# Substitutions in a nanobody against a cofactor biosynthesis domain protein

The target is a bacterial dinitrogenase iron-molybdenum cofactor biosynthesis domain-containing protein.

Target sequence: MNKSPTSLISHISWGRMEVTNNGETYQFKDCKVWPGGAKEWDWRLTGTRHQPGIQPADIEEILAQGIEFIVLSRGMQLMLQTCPETEELLRQSGIEYYIGHTKLAVDLFNSLMKQGKKVGGIFHSTC

Starting nanobody, with both chains numbered sequentially: QVQLVESGGGLAKPGGSLRLSCVATGTISSSSVLGWYRQAPGKDRELVAEILSADMIAYADSVKGRFTISRDDAKNAVYLQMSDLKSEDTAVYYCNIFRNGRRTTNLGPGEYWGQGTRVTVSS

Here is the predicted structure of the unmutated complex.
Amino acid sequence: MNKSPTSLISHISWGRMEVTNNGETYQFKDCKVWPGGAKEWDWRLTGTRHQPGIQPADIEEILAQGIEFIVLSRGMQLMLQTCPETEELLRQSGIEYYIGHTKLAVDLFNSLMKQGKKVGGIFHSTC
Amino acid sequence: QVQLVESGGGLAKPGGSLRLSCVATGTISSSSVLGWYRQAPGKDRELVAEILSADMIAYADSVKGRFTISRDDAKNAVYLQMSDLKSEDTAVYYCNIFRNGRRTTNLGPGEYWGQGTRVTVSS
């Protein structure tokens, strides 16, 4: 039986993601997801660009959920990088992480969530 | 410095099979993500398959059930078994390696691409 909040990515295609939690489905182009929660990822708030990539500020909210694993997507064409500072933050935190194509990132996120892991993710559904 | 060499491309008929291989000149870390991508004329490059481990594999929807990715870290290799080939599978196929996670200590570039191997499926 599931006693913890969960979120599952129920759809991924170019420019569209769907996240389902508690029977409700939410649609995003870019999103942050954690157990029981999801929100739009607005690159303007942190000044994120494909290069140098995902910044520490982009993932701090996710890390605050007490996760043990975080998934960082690289986009559907692998154009999105991850800033060295972001990787350093993750290494110092002791949190396991994966960086890769959005499709595998989604599948890994869902697999870990279904295993009962406290997993977070940050996803980019275009380039 | 890692170099990737793809092989196994060629001409196939619809319903046929091909096996693609990609061999790296350096050691592949168990934490690396290995993948196959393809690009057809006039289209953007797209994912075919990626593998982190035997139980962490992603496929494009268009190839699920027909293609199988595998890795052999002892041979520094990644493979793509292609079955039930269709004309829409015609493309140049590229092998990709990306180092990943805190378990990687590779000091070189984080990503490597092969030069591609052509697959043509025609009646």

Every structure described here is a computed model, and every verdict on binding is a prediction drawn from such models, not a laboratory measurement.

## V33→N + N100→L

The first variant replaces V33, in CDR1, with asparagine and N100, in CDR3, with leucine. Together they are expected to hurt binding badly, so the starting nanobody remains the working design. There, V33 packs against target Y98, while the side chain of N100 packs on target Y98 and I99 and hydrogen-bonds to the backbone of I99. The variant's own contacts are too uncertain to read. Polarity is a likely reason: a polar group replaces a greasy one at 33, and leucine cannot make the hydrogen bond at 100.

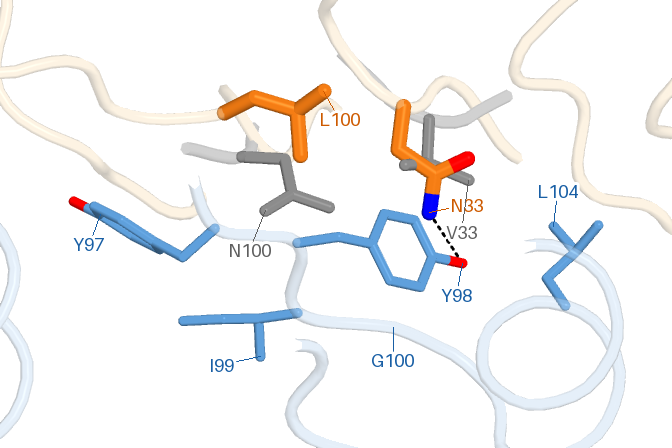
V33→N and N100→L beside target Y97, Y98, I99, G100 and L104, with old side chains in gray, new ones in orange and the target in blue. In every panel, a dashed line is a polar contact in that particular model; some don't hold up in repeat predictions, and the text doesn't count them.

## F98→G + G101→L

Two CDR3 positions change here: F98 becomes glycine and G101 becomes leucine. Computed binding goes down, and the working design stands. In that design, F98 packs on target R74 and I99, and G101 only grazes target Y97. The model does not settle where the new residues go. Glycine has no side chain to replace the packing of phenylalanine, which may account for part of the loss; the share due to G101→L is unknown.

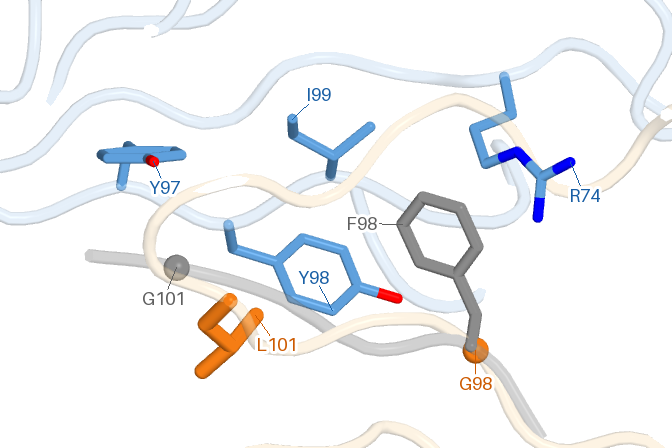
F98→G and G101→L, laid onto the working design's pose, near target R74, Y97, Y98 and I99.

## I51→V + L52→I + Y59→L

This variant makes three substitutions in CDR2, all to hydrophobic residues. The result is a predicted loss, and none is kept. Before the change, L52 packs on target Y98, I51 lightly touches target L104, and Y59 does the same to target K103. The contacts afterwards cannot be trusted. Valine and isoleucine closely resemble the residues they replace, so the known contacts don't explain the drop.

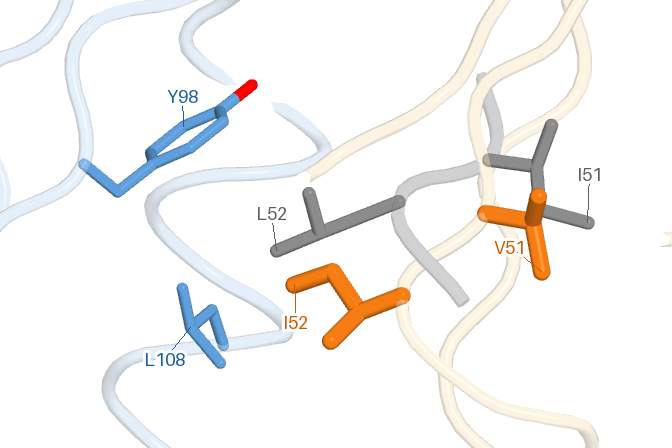
I51→V and L52→I, shown with target Y98 and L108.

## I57→G + E111→Q

Here I57 in CDR2 becomes glycine and E111 in CDR3 becomes glutamine. A large predicted loss follows, leaving the working design unchanged. I57 has slight contact with target L104 and D107, whereas E111 forms a salt bridge with target R74. No reliable placement emerges for either replacement. Glutamine is close to glutamate in size but carries no charge, so losing the salt bridge is a plausible reason, although I57→G may also contribute.

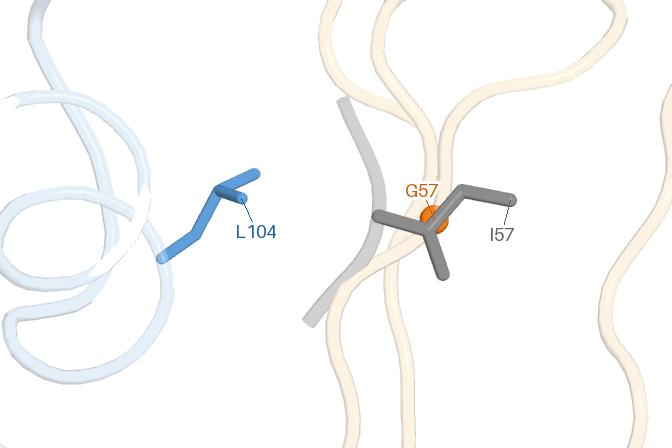
I57→G, laid onto the working design's pose, near target L104.

## E50→Y + A58→M

Both substitutions in this variant put larger side chains in CDR2: tyrosine for E50 and methionine for A58. Computed binding goes down sharply, and the variant is set aside. In the working design, E50 packs on target H101 and L104, and A58 packs on target K103 and L104. How the larger residues would sit is unclear. Alanine is small, so methionine may crowd the target helix at 58, though the pair can't be separated.

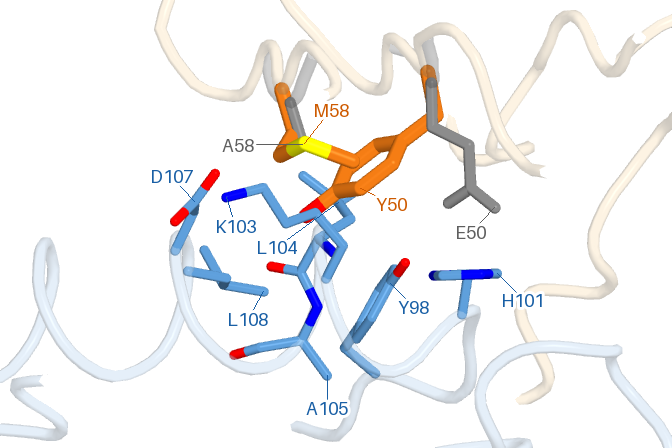
E50→Y and A58→M, laid onto the working design's pose, around target Y98, H101, K103, L104, A105, D107 and L108.

## I57→L + N100→Y

Next, I57 in CDR2 becomes leucine and N100 in CDR3 becomes tyrosine. The variant is expected to bind much less well than the working design, which is retained. I57 makes only light contact with target L104 and D107. N100 does more, packing on target Y98 and I99 and hydrogen-bonding through its side chain to the backbone of I99. The replacement contacts remain unresolved. Tyrosine is far bulkier than asparagine and lacks its amide, which may be why it substitutes poorly.

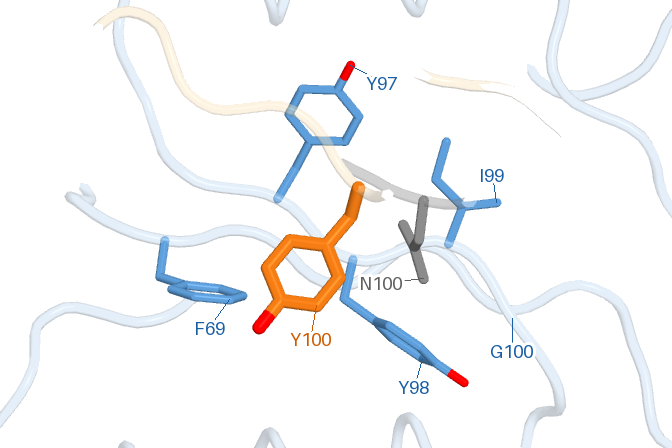
N100→Y, shown with target F69, Y97, Y98, I99 and G100.

## N100→E + R102→F

This variant changes two CDR3 residues, N100 to glutamate and R102 to phenylalanine. It brings another large predicted loss, so neither is carried forward. N100 holds the contacts with target Y98 and I99 described above; R102 forms a salt bridge with target E96 and packs on target Y97. The new arrangement is too poorly defined to compare. Glutamate trades a neutral amide for a negative charge, which may suit the backbone of I99 less well.

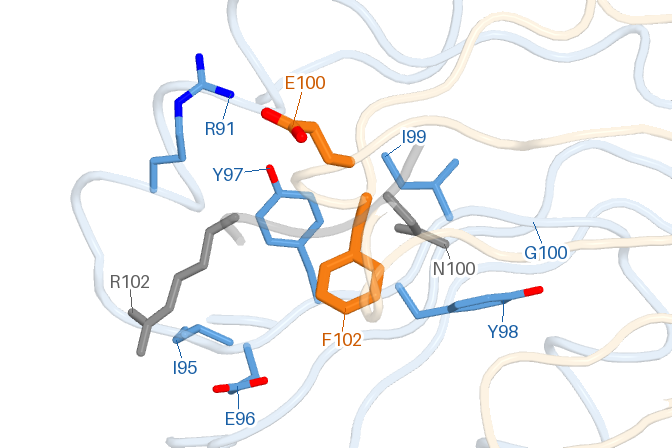
N100→E and R102→F, laid onto the working design's pose, near target R91, I95, E96, Y97, Y98, I99 and G100.

## Y59→K + F98→L

Y59 in CDR2 becomes lysine, and F98 in CDR3 becomes leucine. This is expected to hurt, and the starting nanobody is still the working design. Y59 barely reaches target K103, while F98 packs on target R74 and I99. What replaces those contacts is not clear from the model. Leucine remains hydrophobic and position 59 contributes little directly, so the cause stays open.

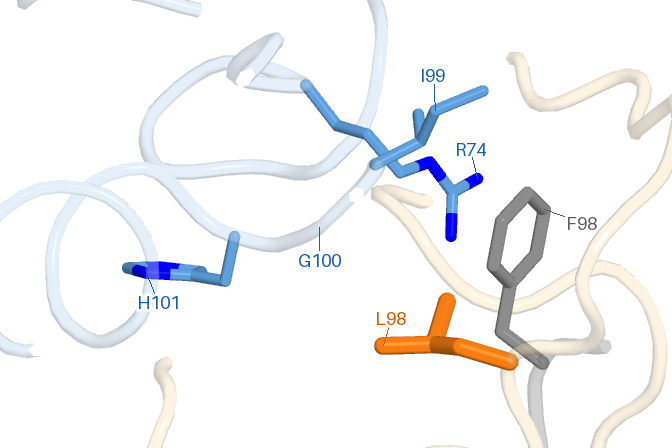
F98→L, laid onto the working design's pose, near target R74, I99, G100 and H101.

## M56→F + P109→L

M56 in CDR2 becomes phenylalanine, and P109 in CDR3 becomes leucine. Computed binding goes up by a large margin, and this variant becomes the working design. F56 still packs on target L108 and S111, as M56 did. P109 had no steady contact, but L109 packs on target T82, E87 and I99, and its backbone hydrogen-bonds to E87. R102 loses its salt bridge with target E96. The new hydrophobic packing at 109 may outweigh that loss, but the two substitutions are not tested apart.

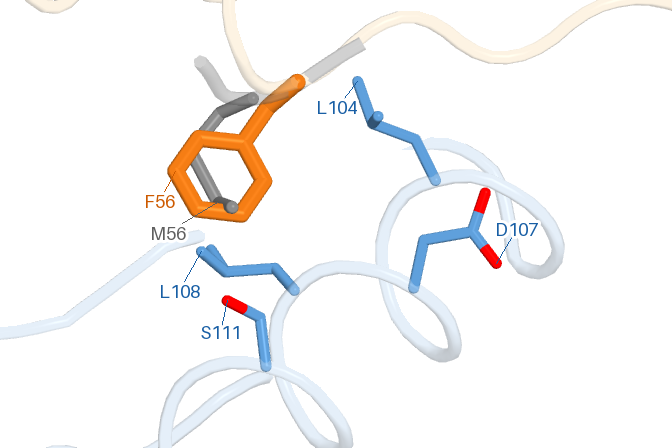
M56→F, shown with target L104, D107, L108 and S111.

## N100→T + R102→K + E111→S

Three CDR3 substitutions are added to the new working design. They bring a large predicted loss and are dropped. N100 still packs on target Y98 and I99 and hydrogen-bonds to the backbone of I99, R102 now merely brushes target R91 and Y97, and E111 keeps its salt bridge with target R74. The modelled positions of the replacements are unreliable. Serine has no charge to pair with R74, a likely contributor among the three.

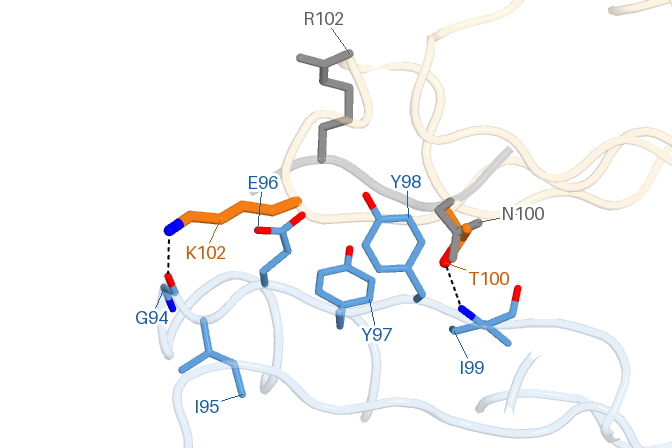
N100→T and R102→K, shown with target G94, I95, E96, Y97, Y98 and I99.

## F98→Q + N100→Q

Both CDR3 residues become glutamine in this variant. It is a predicted gain, and the pair is carried forward. Q98 packs on target L78, where F98 had packed on target R74 and I99. Q100 keeps its packing on target Y98 and its side-chain hydrogen bond to the backbone of I99, but no longer packs on I99. Glutamine has the same amide group as asparagine, which probably lets it preserve that bond. Why the pair surpasses the earlier residues is not evident from the contacts.

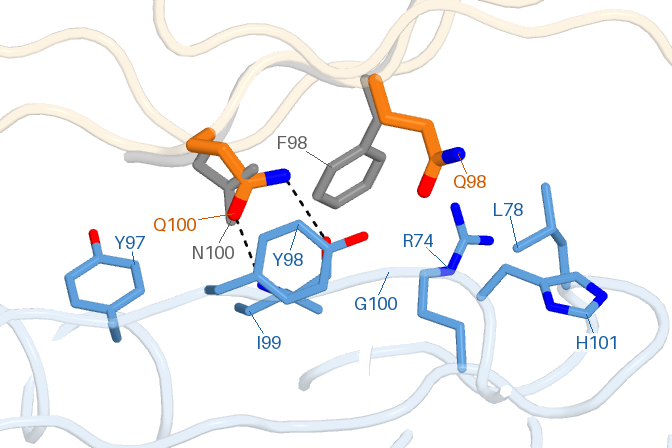
F98→Q and N100→Q, shown with target R74, L78, Y97, Y98, I99, G100 and H101.

## I51→P + L52→I + R102→K

Two substitutions fall in CDR2 and one in CDR3. Computed binding drops a long way, so the working design keeps its glutamines and gains nothing new. Beforehand, I51 has no steady target contact, L52 packs on target Y98, and R102 only skims target Y97. The variant's interface cannot be read with confidence. Isoleucine resembles leucine and lysine keeps the positive charge, so the contacts don't account for so large a loss.

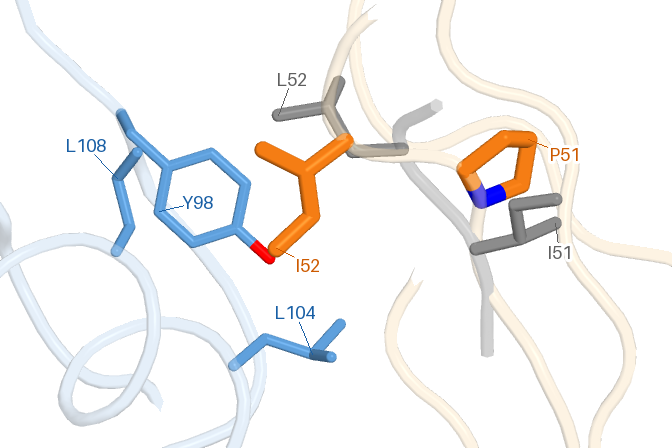
I51→P and L52→I, shown with target Y98, L104 and L108.

## A58→Y + E111→D

A58 in CDR2 becomes tyrosine, and E111 in CDR3 becomes aspartate. The variant is expected to hurt binding severely and is not kept. Yet Y58 still packs on target K103 and L104 and adds a hydrogen bond to K103, while D111 retains the salt bridge with target R74. Elsewhere, E50 stops packing on target H101, and the backbone of G101 loses a hydrogen bond to target Y97. Tyrosine's bulk in place of a small alanine may disturb its surroundings, a cost the local contacts would not show.

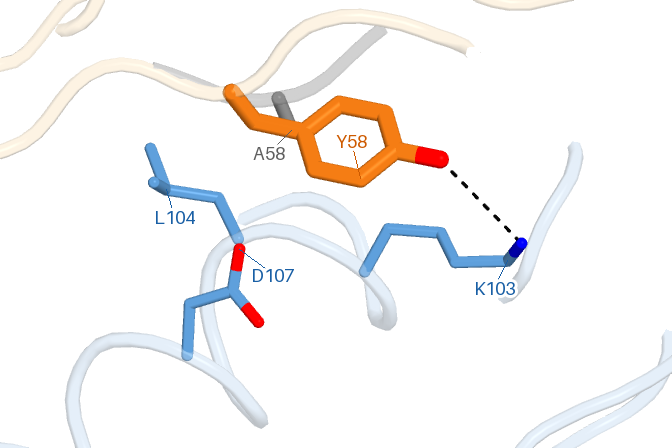
A58→Y, shown with target K103, L104 and D107.

## E50→Q + L52→V + G101→D

This variant alters E50 and L52 in CDR2 and G101 in CDR3. A large predicted loss results, and the working design stays in place. E50 packs on target H101 and L104, L52 packs on target Y98, and the backbone of G101 hydrogen-bonds to target Y97. Their replacements have no dependable modelled contacts. Aspartate adds a charged side chain where glycine has none, which may disturb this close approach to Y97, but the other two changes could matter as much.

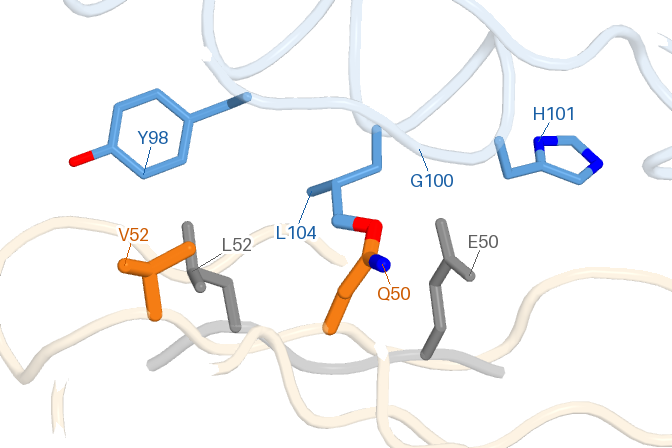
E50→Q and L52→V, shown with target Y98, G100, H101 and L104.

## D55→G + Y59→R + G110→Q

D55 and Y59 lie in CDR2, and G110 lies in CDR3. Replacing all three gives a predicted gain, and the variant becomes the working design. None of them acquires a steady target contact; R59 touches target K103 as lightly as Y59 did. The changes appear elsewhere: N106 and the backbone of L107 gain hydrogen bonds to target R91, and L109 packs on target R74 instead of E87. G101 loses its backbone hydrogen bond to target Y97. Any benefit therefore seems indirect, and its source among the three is unknown.

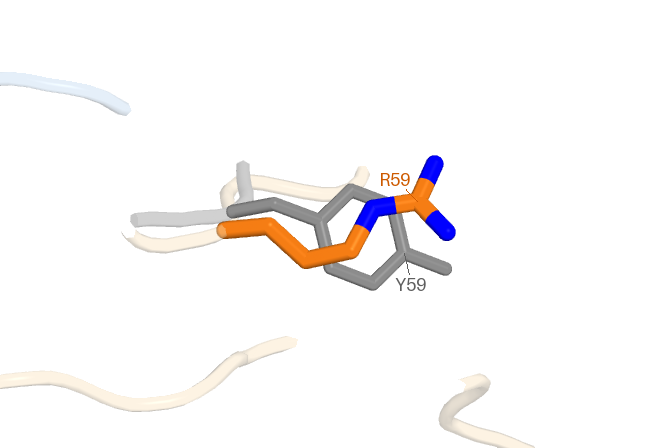
Y59→R, with no target residue close enough to be drawn.

## R102→G + E111→D

Two more CDR3 residues change, R102 to glycine and E111 to aspartate. Computed binding goes down, and both are rejected. G102 lightly touches target R91 and Y97, where R102 touched only R91, and D111 keeps the salt bridge with target R74. L47, L52 and L109 gain packing on target K103, Y98 and E87 respectively. However, N106 and L107 lose their hydrogen bonds to target R91, and L109 no longer packs on R74. Those polar losses may outweigh the added packing.

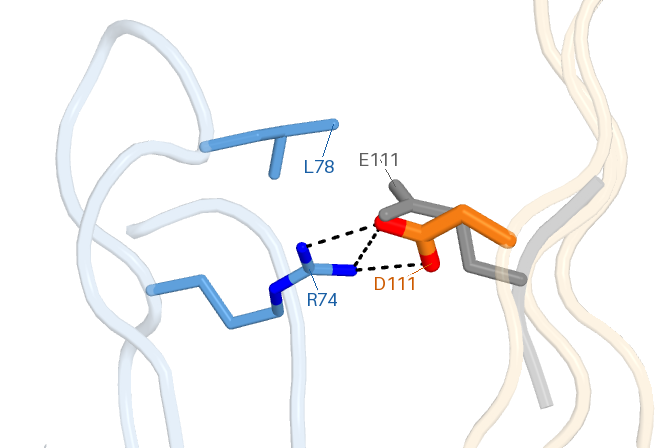
E111→D, shown with target R74 and L78.

## I57→P + R103→D + L107→I

I57 in CDR2 becomes proline, while R103 and L107 in CDR3 become aspartate and isoleucine. The variant carries a large predicted loss and is discarded. I57 has slight contact with target L104 and D107, R103 packs on target G94, and the backbone of L107 hydrogen-bonds to target R91. The replacements cannot be placed reliably. Aspartate is shorter than arginine and reverses its charge, so it may fail to replace the packing on G94, though the other substitutions may share the blame.

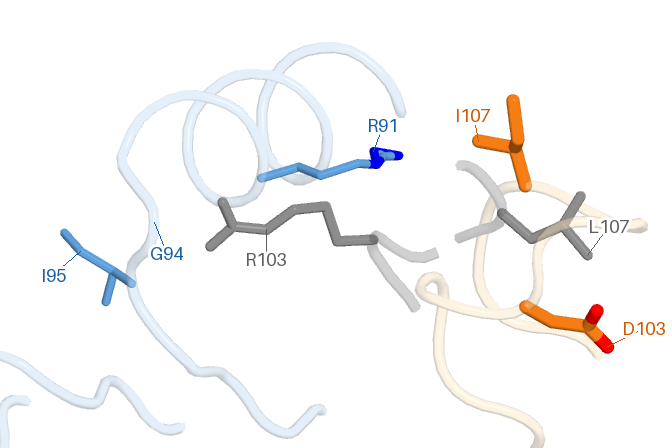
R103→D and L107→I, shown with target R91, G94 and I95.

## The overall best design

The best design is the variant that added D55→G, Y59→R and G110→Q to M56→F, P109→L, F98→Q and N100→Q. Its predicted binding is far better than that of the starting nanobody.

Final design: QVQLVESGGGLAKPGGSLRLSCVATGTISSSSVLGWYRQAPGKDRELVAEILSAGFIARADSVKGRFTISRDDAKNAVYLQMSDLKSEDTAVYYCNIQRQGRRTTNLGLQEYWGQGTRVTVSS

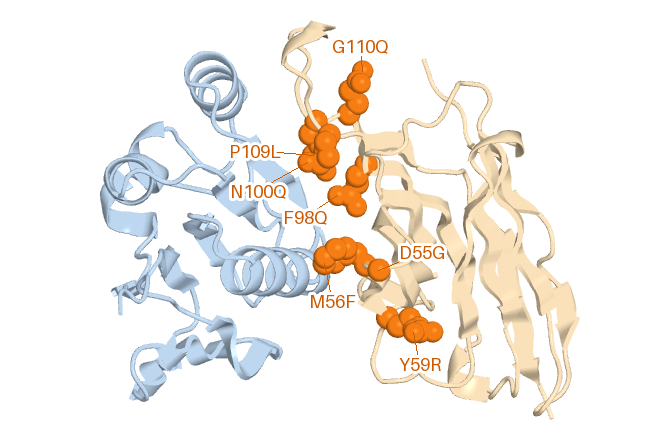
The whole final complex, with the target in pale blue, the binder in pale orange and the side chains that differ from the start as orange spheres.

## What this target wants from a binder

In CDR3, the predictions favor an amide at 100, where asparagine or glutamine can pack on target Y98 and hydrogen-bond to the backbone of I99. Leucine, tyrosine, glutamate and threonine all appear in variants with large predicted losses. Glutamate is favored at 111, facing target R74; aspartate keeps the salt bridge but appears only in losing variants. Glutamine at 98 and leucine at 109 belong to the best design, while glycine at 101 is better left alone. Arginine at 103 and the hydrogen bonds from N106 and L107 to target R91 also look worth keeping.

In CDR2, which faces the target helix containing K103, L104 and L108, the predictions favor phenylalanine at 56, a small alanine at 58, glutamate at 50 and leucine at 52. Isoleucine at 51 and 57 also fares better than anything tried there, despite little direct contact. In CDR1, a hydrophobic valine at 33 suits target Y98.

The things to avoid are bulk at 58, a side chain at 101 and loss of the negative charge at 111. Nearly all these lessons come from substitutions made together, so they are leads for single-substitution tests. The gain involving positions 55, 59 and 110 is also a reminder that predicted binding can change without new contacts at the substituted residues.